# Mutations at the interface of a minibinder with an ASCH domain-containing protein

The target was an ASCH domain-containing protein from Actinomycetota.

Target sequence: MPSSRSLEDLFADRPDLTGTAVAEIAFPGELRERLIAAYLDGTKTAGSSLLLEYEIADEPLPVPGDRSIMVDSQRRPVALLTVSAVDVVPMDEVDLRIAVGEGEGFASVDQWRAAHMEFWTSDDFRDEIGDPAFTPADDAPVVVEWVELGETF

Starting minibinder: MLNPEERERNIEIFVERLRRAKDEEEYFAIMREARAFFEENLPPEEAEKAYRAVMAEGSKILRH

All structures and changes in binding described here came from prediction, and none was measured.

## Helix 3, the tail and the target's acidic patches

Step 1 put tyrosine in place of Met55 and arginine in place of Ala56, both in binder helix 3. Met55 had rested against target Ile56, Ala57 and Glu128, while Ala56 only grazed target Ala57 and Glu59. Predicted binding was improved, and this design became the template, the running best on which further mutations were made. Tyr55 kept the methionine's contacts and added target Glu53. Arg56 lay against target Ala57 and Glu59 and hydrogen-bonded to the backbone of Asp58. Greater reach and a positive charge probably suited this acidic stretch, although neither mutation could be credited alone.

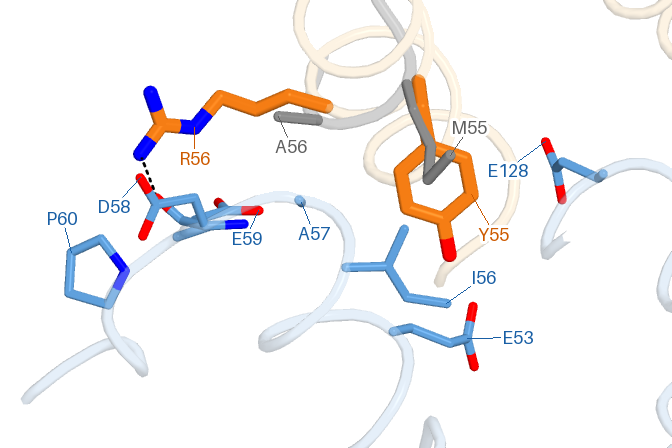
Tyr55 and Arg56 near target Glu53, Ile56 to Pro60 and Glu128, with old side chains gray, new ones orange and target residues blue. Dashes in these pictures mark polar contacts in a single prediction; the text goes by what most predictions agree on, which may be fewer bonds.

Step 2 introduced histidine in place of Arg32, a helix 2 residue that formed salt bridges with target Asp124 and Asp127. The calculation disfavored the change. His32 hydrogen-bonded to Asp127, but both salt bridges were gone, probably because histidine is shorter and mostly uncharged.

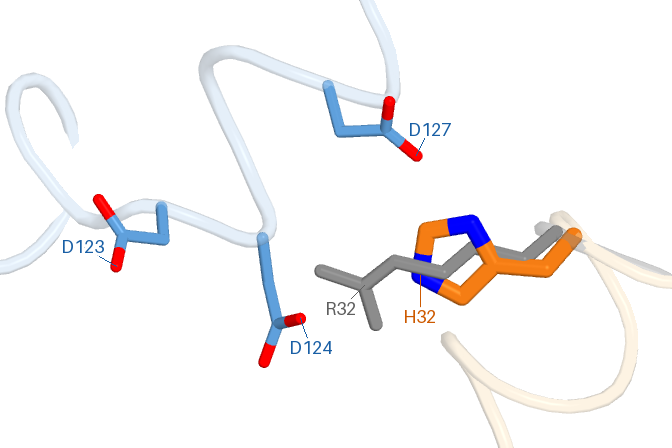
Histidine in place of binder Arg32, with target Asp123, Asp124 and Asp127.

Step 3 combined glutamate in place of Arg56 with leucine in place of Ile61, both in helix 3. Arg56 had contacted target Ala57 to Glu59, while Ile61 touched target Ala26 and Phe27 and shared a backbone hydrogen bond with Ala26. Predicted binding was sharply reduced, and no reliable binding arrangement emerged. Repulsion between Glu56 and target Asp58 and Glu59 was plausible, but the leucine may also have contributed.

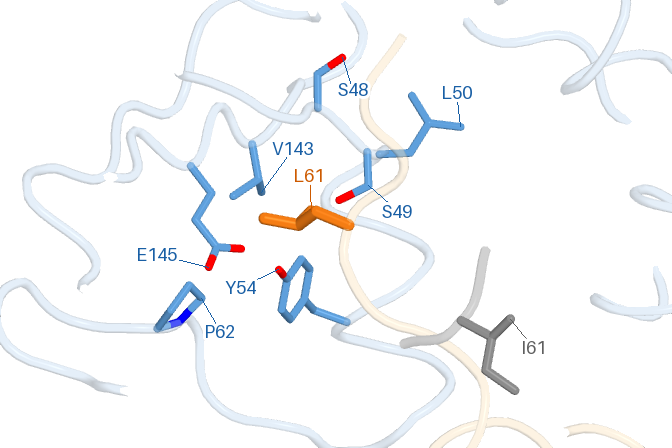
Leucine in place of binder Ile61, with the variant laid onto the earlier pose and target Ser48, Ser49, Leu50 and Tyr54 among the residues drawn.

In step 4, the binder's tail received tyrosine in place of Arg63, which had lain against target Ser49, hydrogen-bonded to Tyr54 and formed a salt bridge with Glu59. The modelled interaction got weaker. Tyr63 only brushed target Phe27, Glu53 and Phe119. Binder Arg56 picked up a salt bridge with Glu59, but this apparently did not make up for the tail's lost contacts.

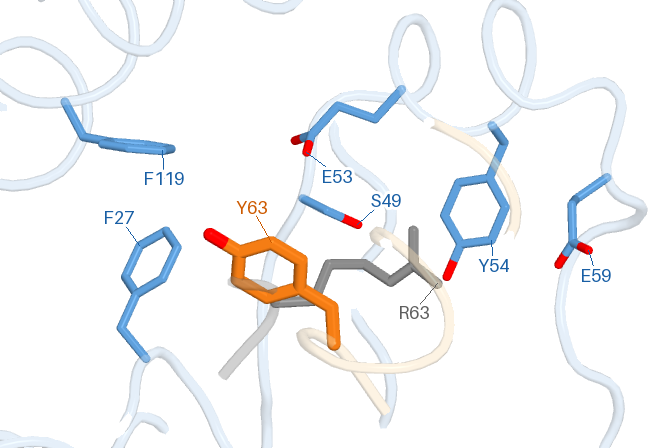
Tyrosine in place of binder Arg63, with target Phe27, Ser49, Glu53, Tyr54, Glu59 and Phe119.

## Helix 2 and the loop before it

Step 5 placed tryptophan in place of Ala21, a loop residue in faint contact with target Phe27 and Pro28. The mutation was expected to hurt. Trp21 did settle against both residues, but the salt bridge from binder Arg19 to target Glu24 disappeared, as did contacts of binder Tyr55 and His64. Accommodating the large ring may have cost more elsewhere than it gained locally.

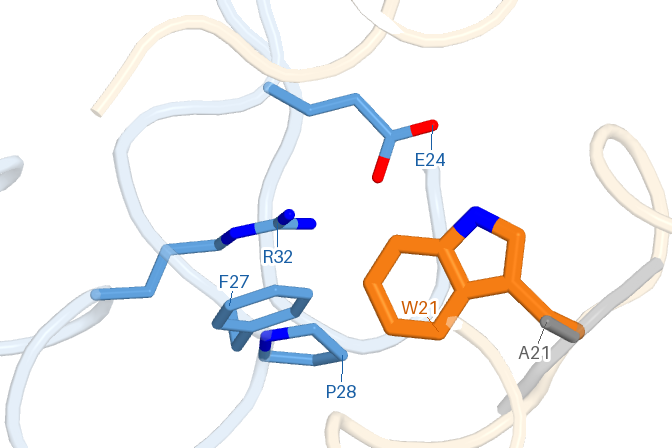
Tryptophan in place of binder Ala21 near target Glu24, Phe27, Pro28 and Arg32, with the old binder laid onto the new pose.

Step 6 tested lysine in place of Phe28, whose ring extended from helix 2 to target Phe119, Asp124 and Glu128. The calculation strongly disfavored it and could not place the binder with confidence. Despite the acidic neighbors, this site seemed to need a broad nonpolar surface more than a positive charge.

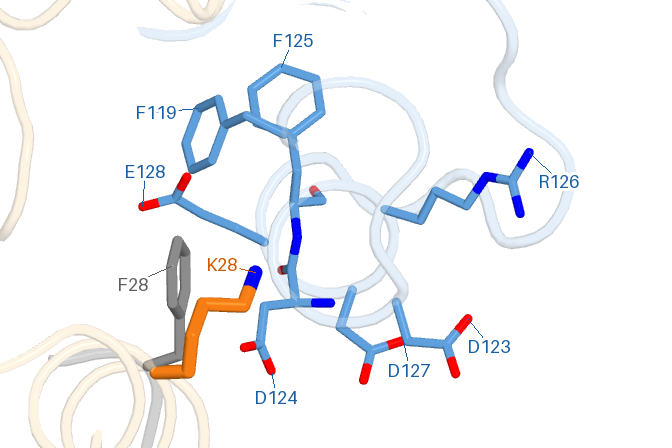
Lysine in place of binder Phe28 near target Phe119 and Asp123 to Glu128, with the variant laid onto the earlier pose.

Step 7 used methionine in place of the binder's Glu24, which leaned on target Phe27 from helix 2. Predicted binding was essentially unchanged, and the template was retained. Met24 touched target Phe119 as well as Phe27, while binder Tyr55 lost contact with target Glu53. The extra nonpolar contact brought no evident net benefit.

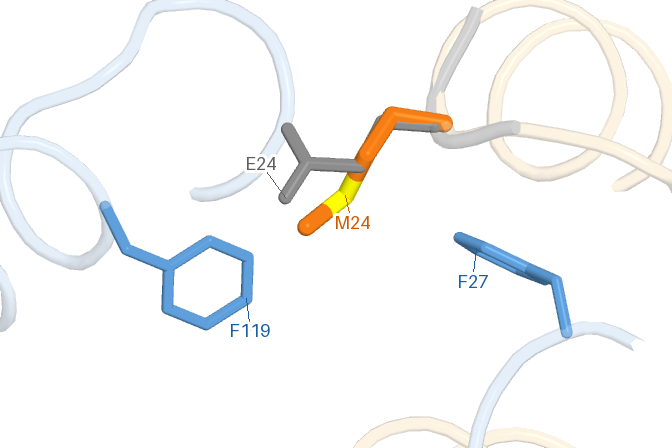
Methionine in place of binder Glu24, with target Phe27 and Phe119.

In step 8, the mutation was asparagine in place of Asp23, a loop residue that only skimmed target Phe27. The modelled interaction stayed about as strong, and the template stood. Asn23 was just as peripheral, which probably explained why removing the charge mattered little.

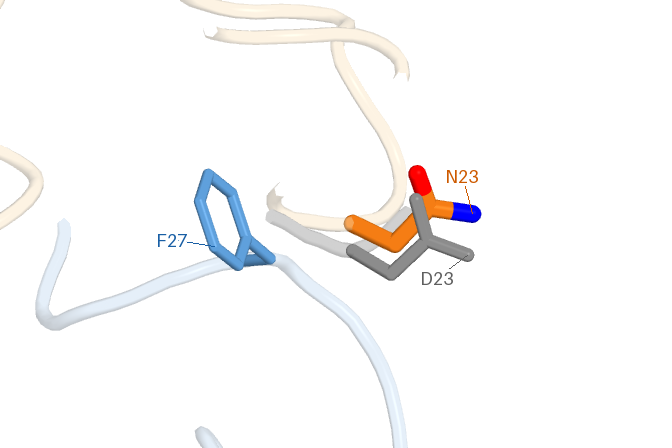
Asparagine in place of binder Asp23, with target Phe27.

Step 9 returned to helix 2 with isoleucine in place of Phe28, the partner of target Phe119, Asp124 and Glu128. Predicted binding was greatly reduced. The binder shifted on the target, and Ile28 touched Phe27 and Asp124 but neither Phe119 nor Glu128. Binder Tyr27 also lost its hydrogen bond to target Glu128. Together with the lysine result, this suggested that the ring's size and flat shape mattered, beyond hydrophobicity alone.

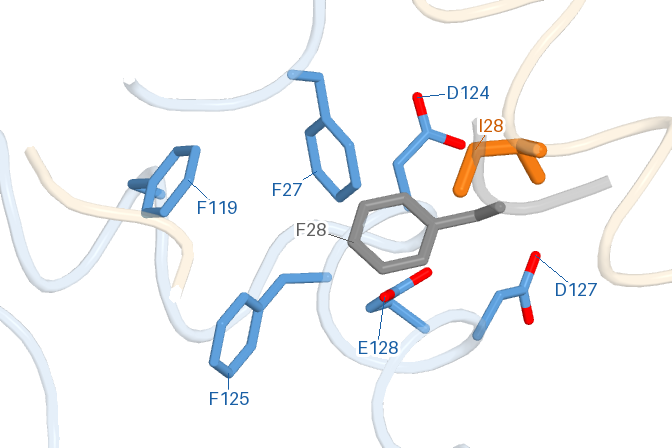
Isoleucine in place of binder Phe28, with target Phe27, Phe119, Asp124, Phe125, Asp127 and Glu128.

## Arginines of helix 1, helix 3 and the tail

Step 10 introduced serine in place of Arg19, which reached from helix 1 to form a salt bridge with target Glu24. The mutation was disfavored by the calculation. Ser19 made no lasting contact with the target, presumably being too short to span the gap.

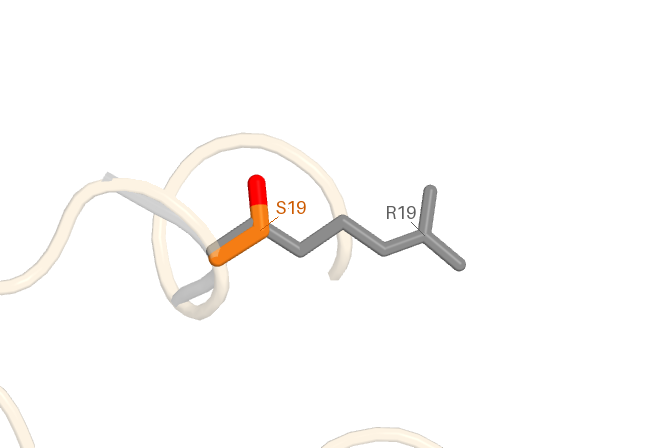
Serine in place of binder Arg19, with the old binder laid onto the new pose and no target residue close enough to be drawn.

Step 11 put histidine in place of Arg63, the tail residue that engaged target Ser49, Tyr54 and Glu59. Predicted binding was reduced. His63 made only glancing contact with target Ile25 and Ala26, and the neighboring binder His64 lost contacts with target Ala26 and Leu35. Like tyrosine, histidine appeared to lack the reach and charge needed to hold the tail in position.

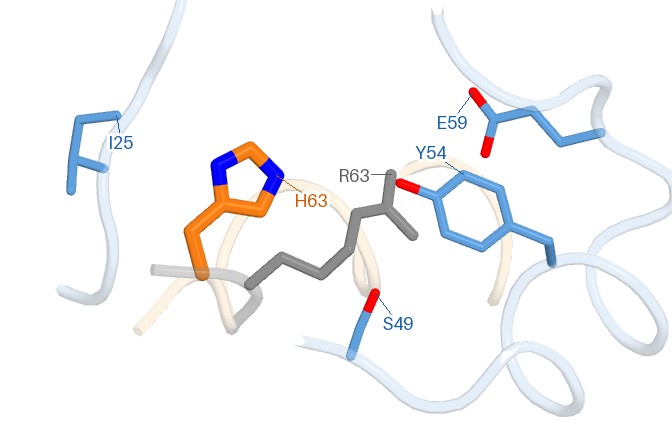
Histidine in place of binder Arg63, with target Ile25, Ser49, Tyr54 and Glu59.

Step 12 tested methionine in place of Arg52, a helix 3 residue lightly touching target Glu55 and Ile56. The modelled interaction got weaker. Met52 sat more firmly against Ile56, while binder Tyr55 lost contact with target Glu53. The contacts did not clearly explain the result, although losing a positive charge near an acidic surface may have mattered.

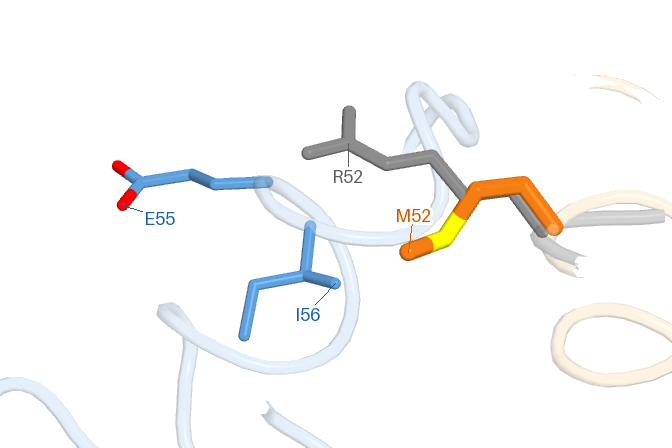
Methionine in place of binder Arg52, with target Glu55 and Ile56.

Step 13 paired lysine in place of Arg52 with phenylalanine in place of Tyr55. The arginine had grazed target Glu55 and Ile56, and the tyrosine had covered target Glu53, Ile56, Ala57 and Glu128. The calculation showed no clear preference, so neither mutation was carried forward. Lys52 rested on Ile56, and Phe55 kept the tyrosine's contacts while adding target Ile129. Preserving both the charge and the ring seemed sufficient, although opposing effects could have cancelled.

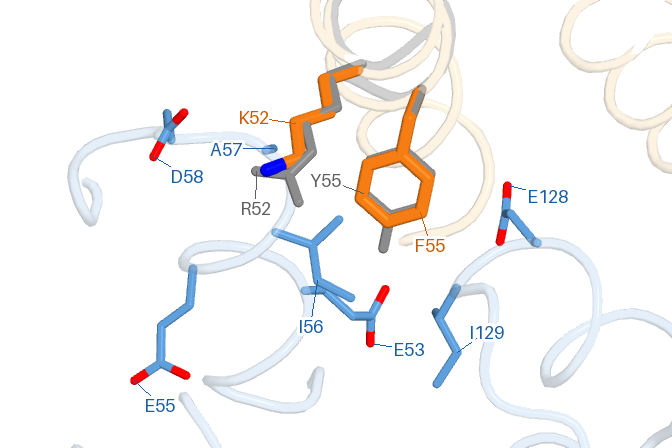
Lys52 and Phe55 in place of binder Arg52 and Tyr55, with target Glu53, Glu55 to Asp58, Glu128 and Ile129.

## Around target Glu24, Phe27 and Glu128

Step 14 introduced arginine in place of Ile61, which touched target Ala26 and Phe27 and hydrogen-bonded to Ala26 through its backbone. The mutation was favored by the calculation and gave the new template. Arg61 gave up the Ala26 contacts, stayed against Phe27 and formed a salt bridge with target Glu24, which binder Arg19 no longer made. Binder Tyr27 and Phe28 also gained contacts with target Glu128 and Phe27, respectively. Arginine probably suited the site because its long stem could lie on a ring while its tip reached a carboxylate, despite the like charges of nearby target Arg32 and Arg75.

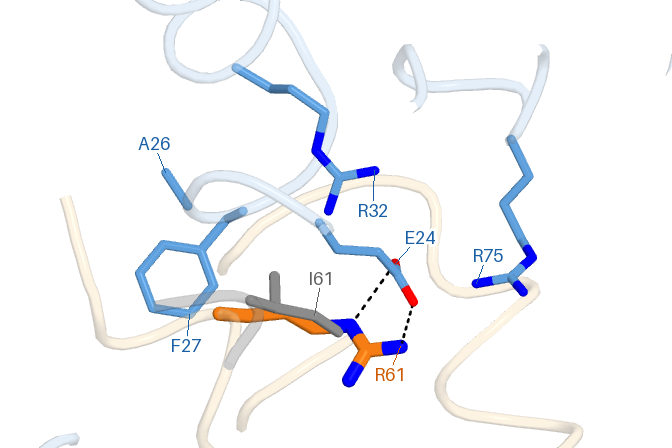
Arginine in place of binder Ile61, with target Glu24, Ala26, Phe27, Arg32 and Arg75.

Step 15 combined lysine in place of Glu24 with phenylalanine in place of Arg32, both in binder helix 2. The glutamate had touched target Phe27 and sat near the like-charged Asp124, while the arginine bridged target Asp124 and Asp127. The pair was expected to hurt. Lys24 touched target Phe27 and Phe119, and Phe32 retained only a contact with Asp127. Loss of the salt bridges was a likely cause, consistent with step 2, but the lysine's share could not be separated.

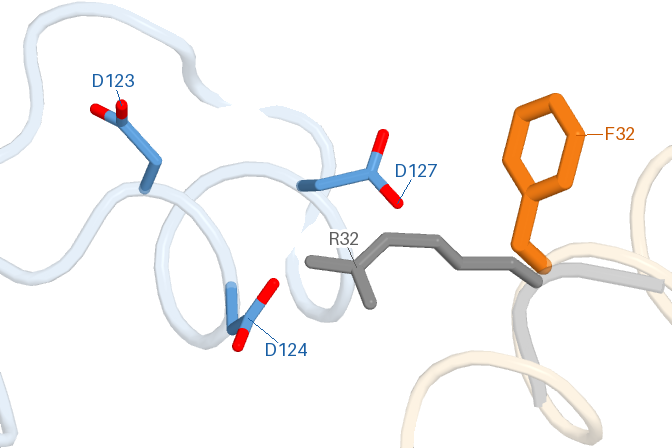
Phenylalanine in place of binder Arg32, with target Asp123, Asp124 and Asp127.

Step 16 put alanine in place of Arg61, which lay on target Phe27 and paired with target Glu24. The modelled interaction got much weaker, and no dependable complex was predicted. A methyl group presumably supplied neither the salt bridge nor the nonpolar contact that isoleucine and arginine had both offered to Phe27.

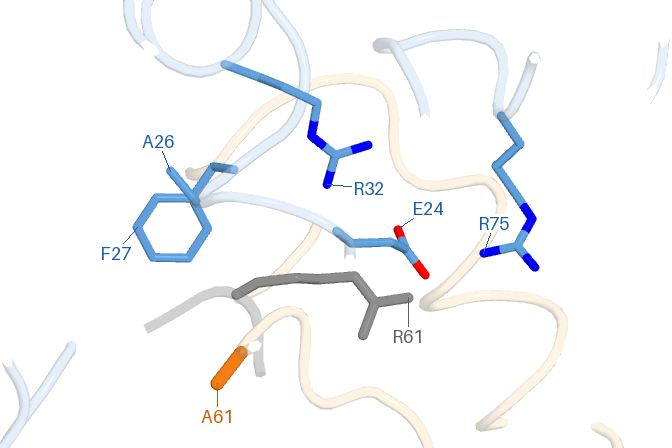
Alanine in place of binder Arg61 near target Glu24, Ala26, Phe27, Arg32 and Arg75, with the variant laid onto the earlier pose.

Step 17 tested tryptophan in place of Glu24 together with isoleucine in place of Arg35. In binder helix 2, the glutamate had rested on target Phe27, and the arginine had hydrogen-bonded to the backbone of target Glu128. The calculation strongly disfavored the pair and left the binder's position uncertain. Tryptophan may have crowded a site that tolerated methionine, and isoleucine's side chain could not donate the hydrogen bond. Either mutation or both could have been responsible.

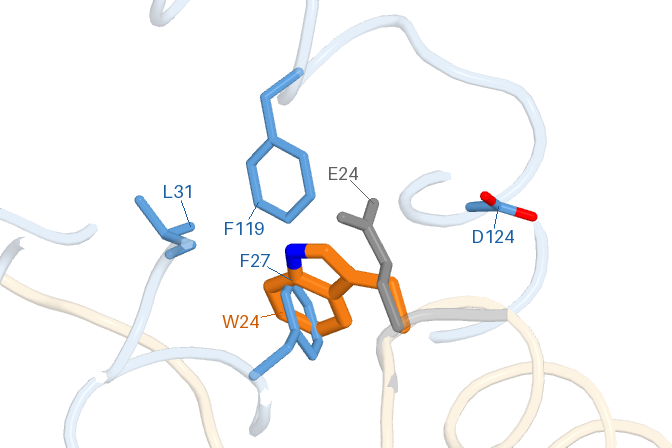
Tryptophan in place of binder Glu24 near target Phe27, Leu31, Phe119 and Asp124, with the variant laid onto the earlier pose.

Step 18 introduced lysine in place of Tyr55 and leucine in place of Arg56. Between them, these helix 3 residues had contacted target Glu53, Ile56 to Glu59 and Glu128. Predicted binding was severely reduced, with no trustworthy arrangement of the two proteins. The combined loss of a broad packing surface and a hydrogen-bonding side chain probably explained this, although the separate effects remained unknown.

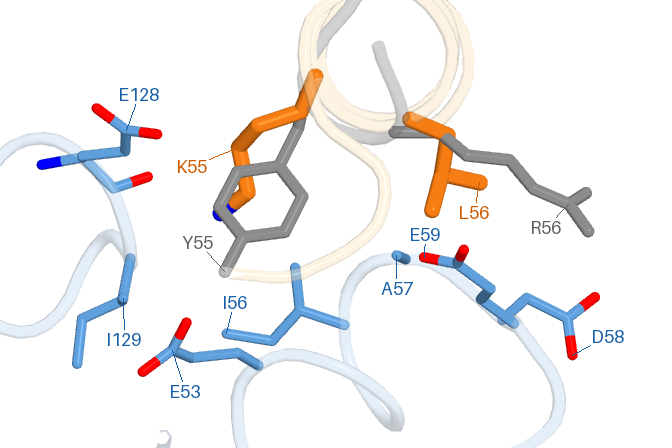
Lys55 and Leu56 in place of binder Tyr55 and Arg56 near target Glu53, Ile56 to Glu59, Glu128 and Ile129, with the variant laid onto the earlier pose.

## What the target wants from a binder

The best design was the template from step 14, carrying Tyr55, Arg56 and Arg61. Its predicted binding was much improved over the starting design, and its interface was modelled with confidence.

Final minibinder: MLNPEERERNIEIFVERLRRAKDEEEYFAIMREARAFFEENLPPEEAEKAYRAVYREGSKRLRH

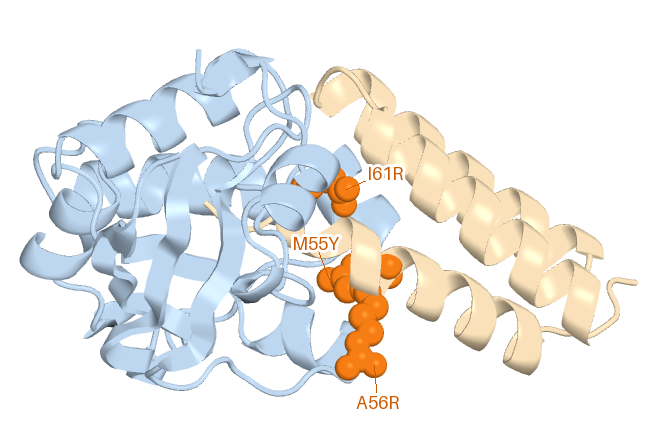
The final complex, with the target pale blue, the binder pale orange and the side chains that differ from the start as orange spheres.

The predictions favored a binder that covered the target's nonpolar patches and reached its acidic residues with long, positive side chains. At binder position 28 they favored phenylalanine, against target Phe27 and Phe119. At position 55 they accepted either aromatic ring tried, against target Ile56 and Ala57. They favored arginine at position 32 for target Asp124 and Asp127, at 61 for target Glu24 and Phe27, and at 63 for target Tyr54 and Glu59. Arginine at 56, beside target Asp58 and Glu59, also appeared useful, though it was only varied alongside other mutations. A positive charge at 52 seemed worth keeping, as did Arg19, which was tested only before Arg61 took over its salt bridge.

The calculations argued against replacing Phe28 with lysine or isoleucine, shrinking position 61 to alanine, putting rings at 32 or 63, or adding tryptophan at 21. Asparagine at 23 and methionine at 24 were tolerated without predicted gain. Extra nonpolar contact alone, as at positions 21, 24 and 52, did not improve predicted binding.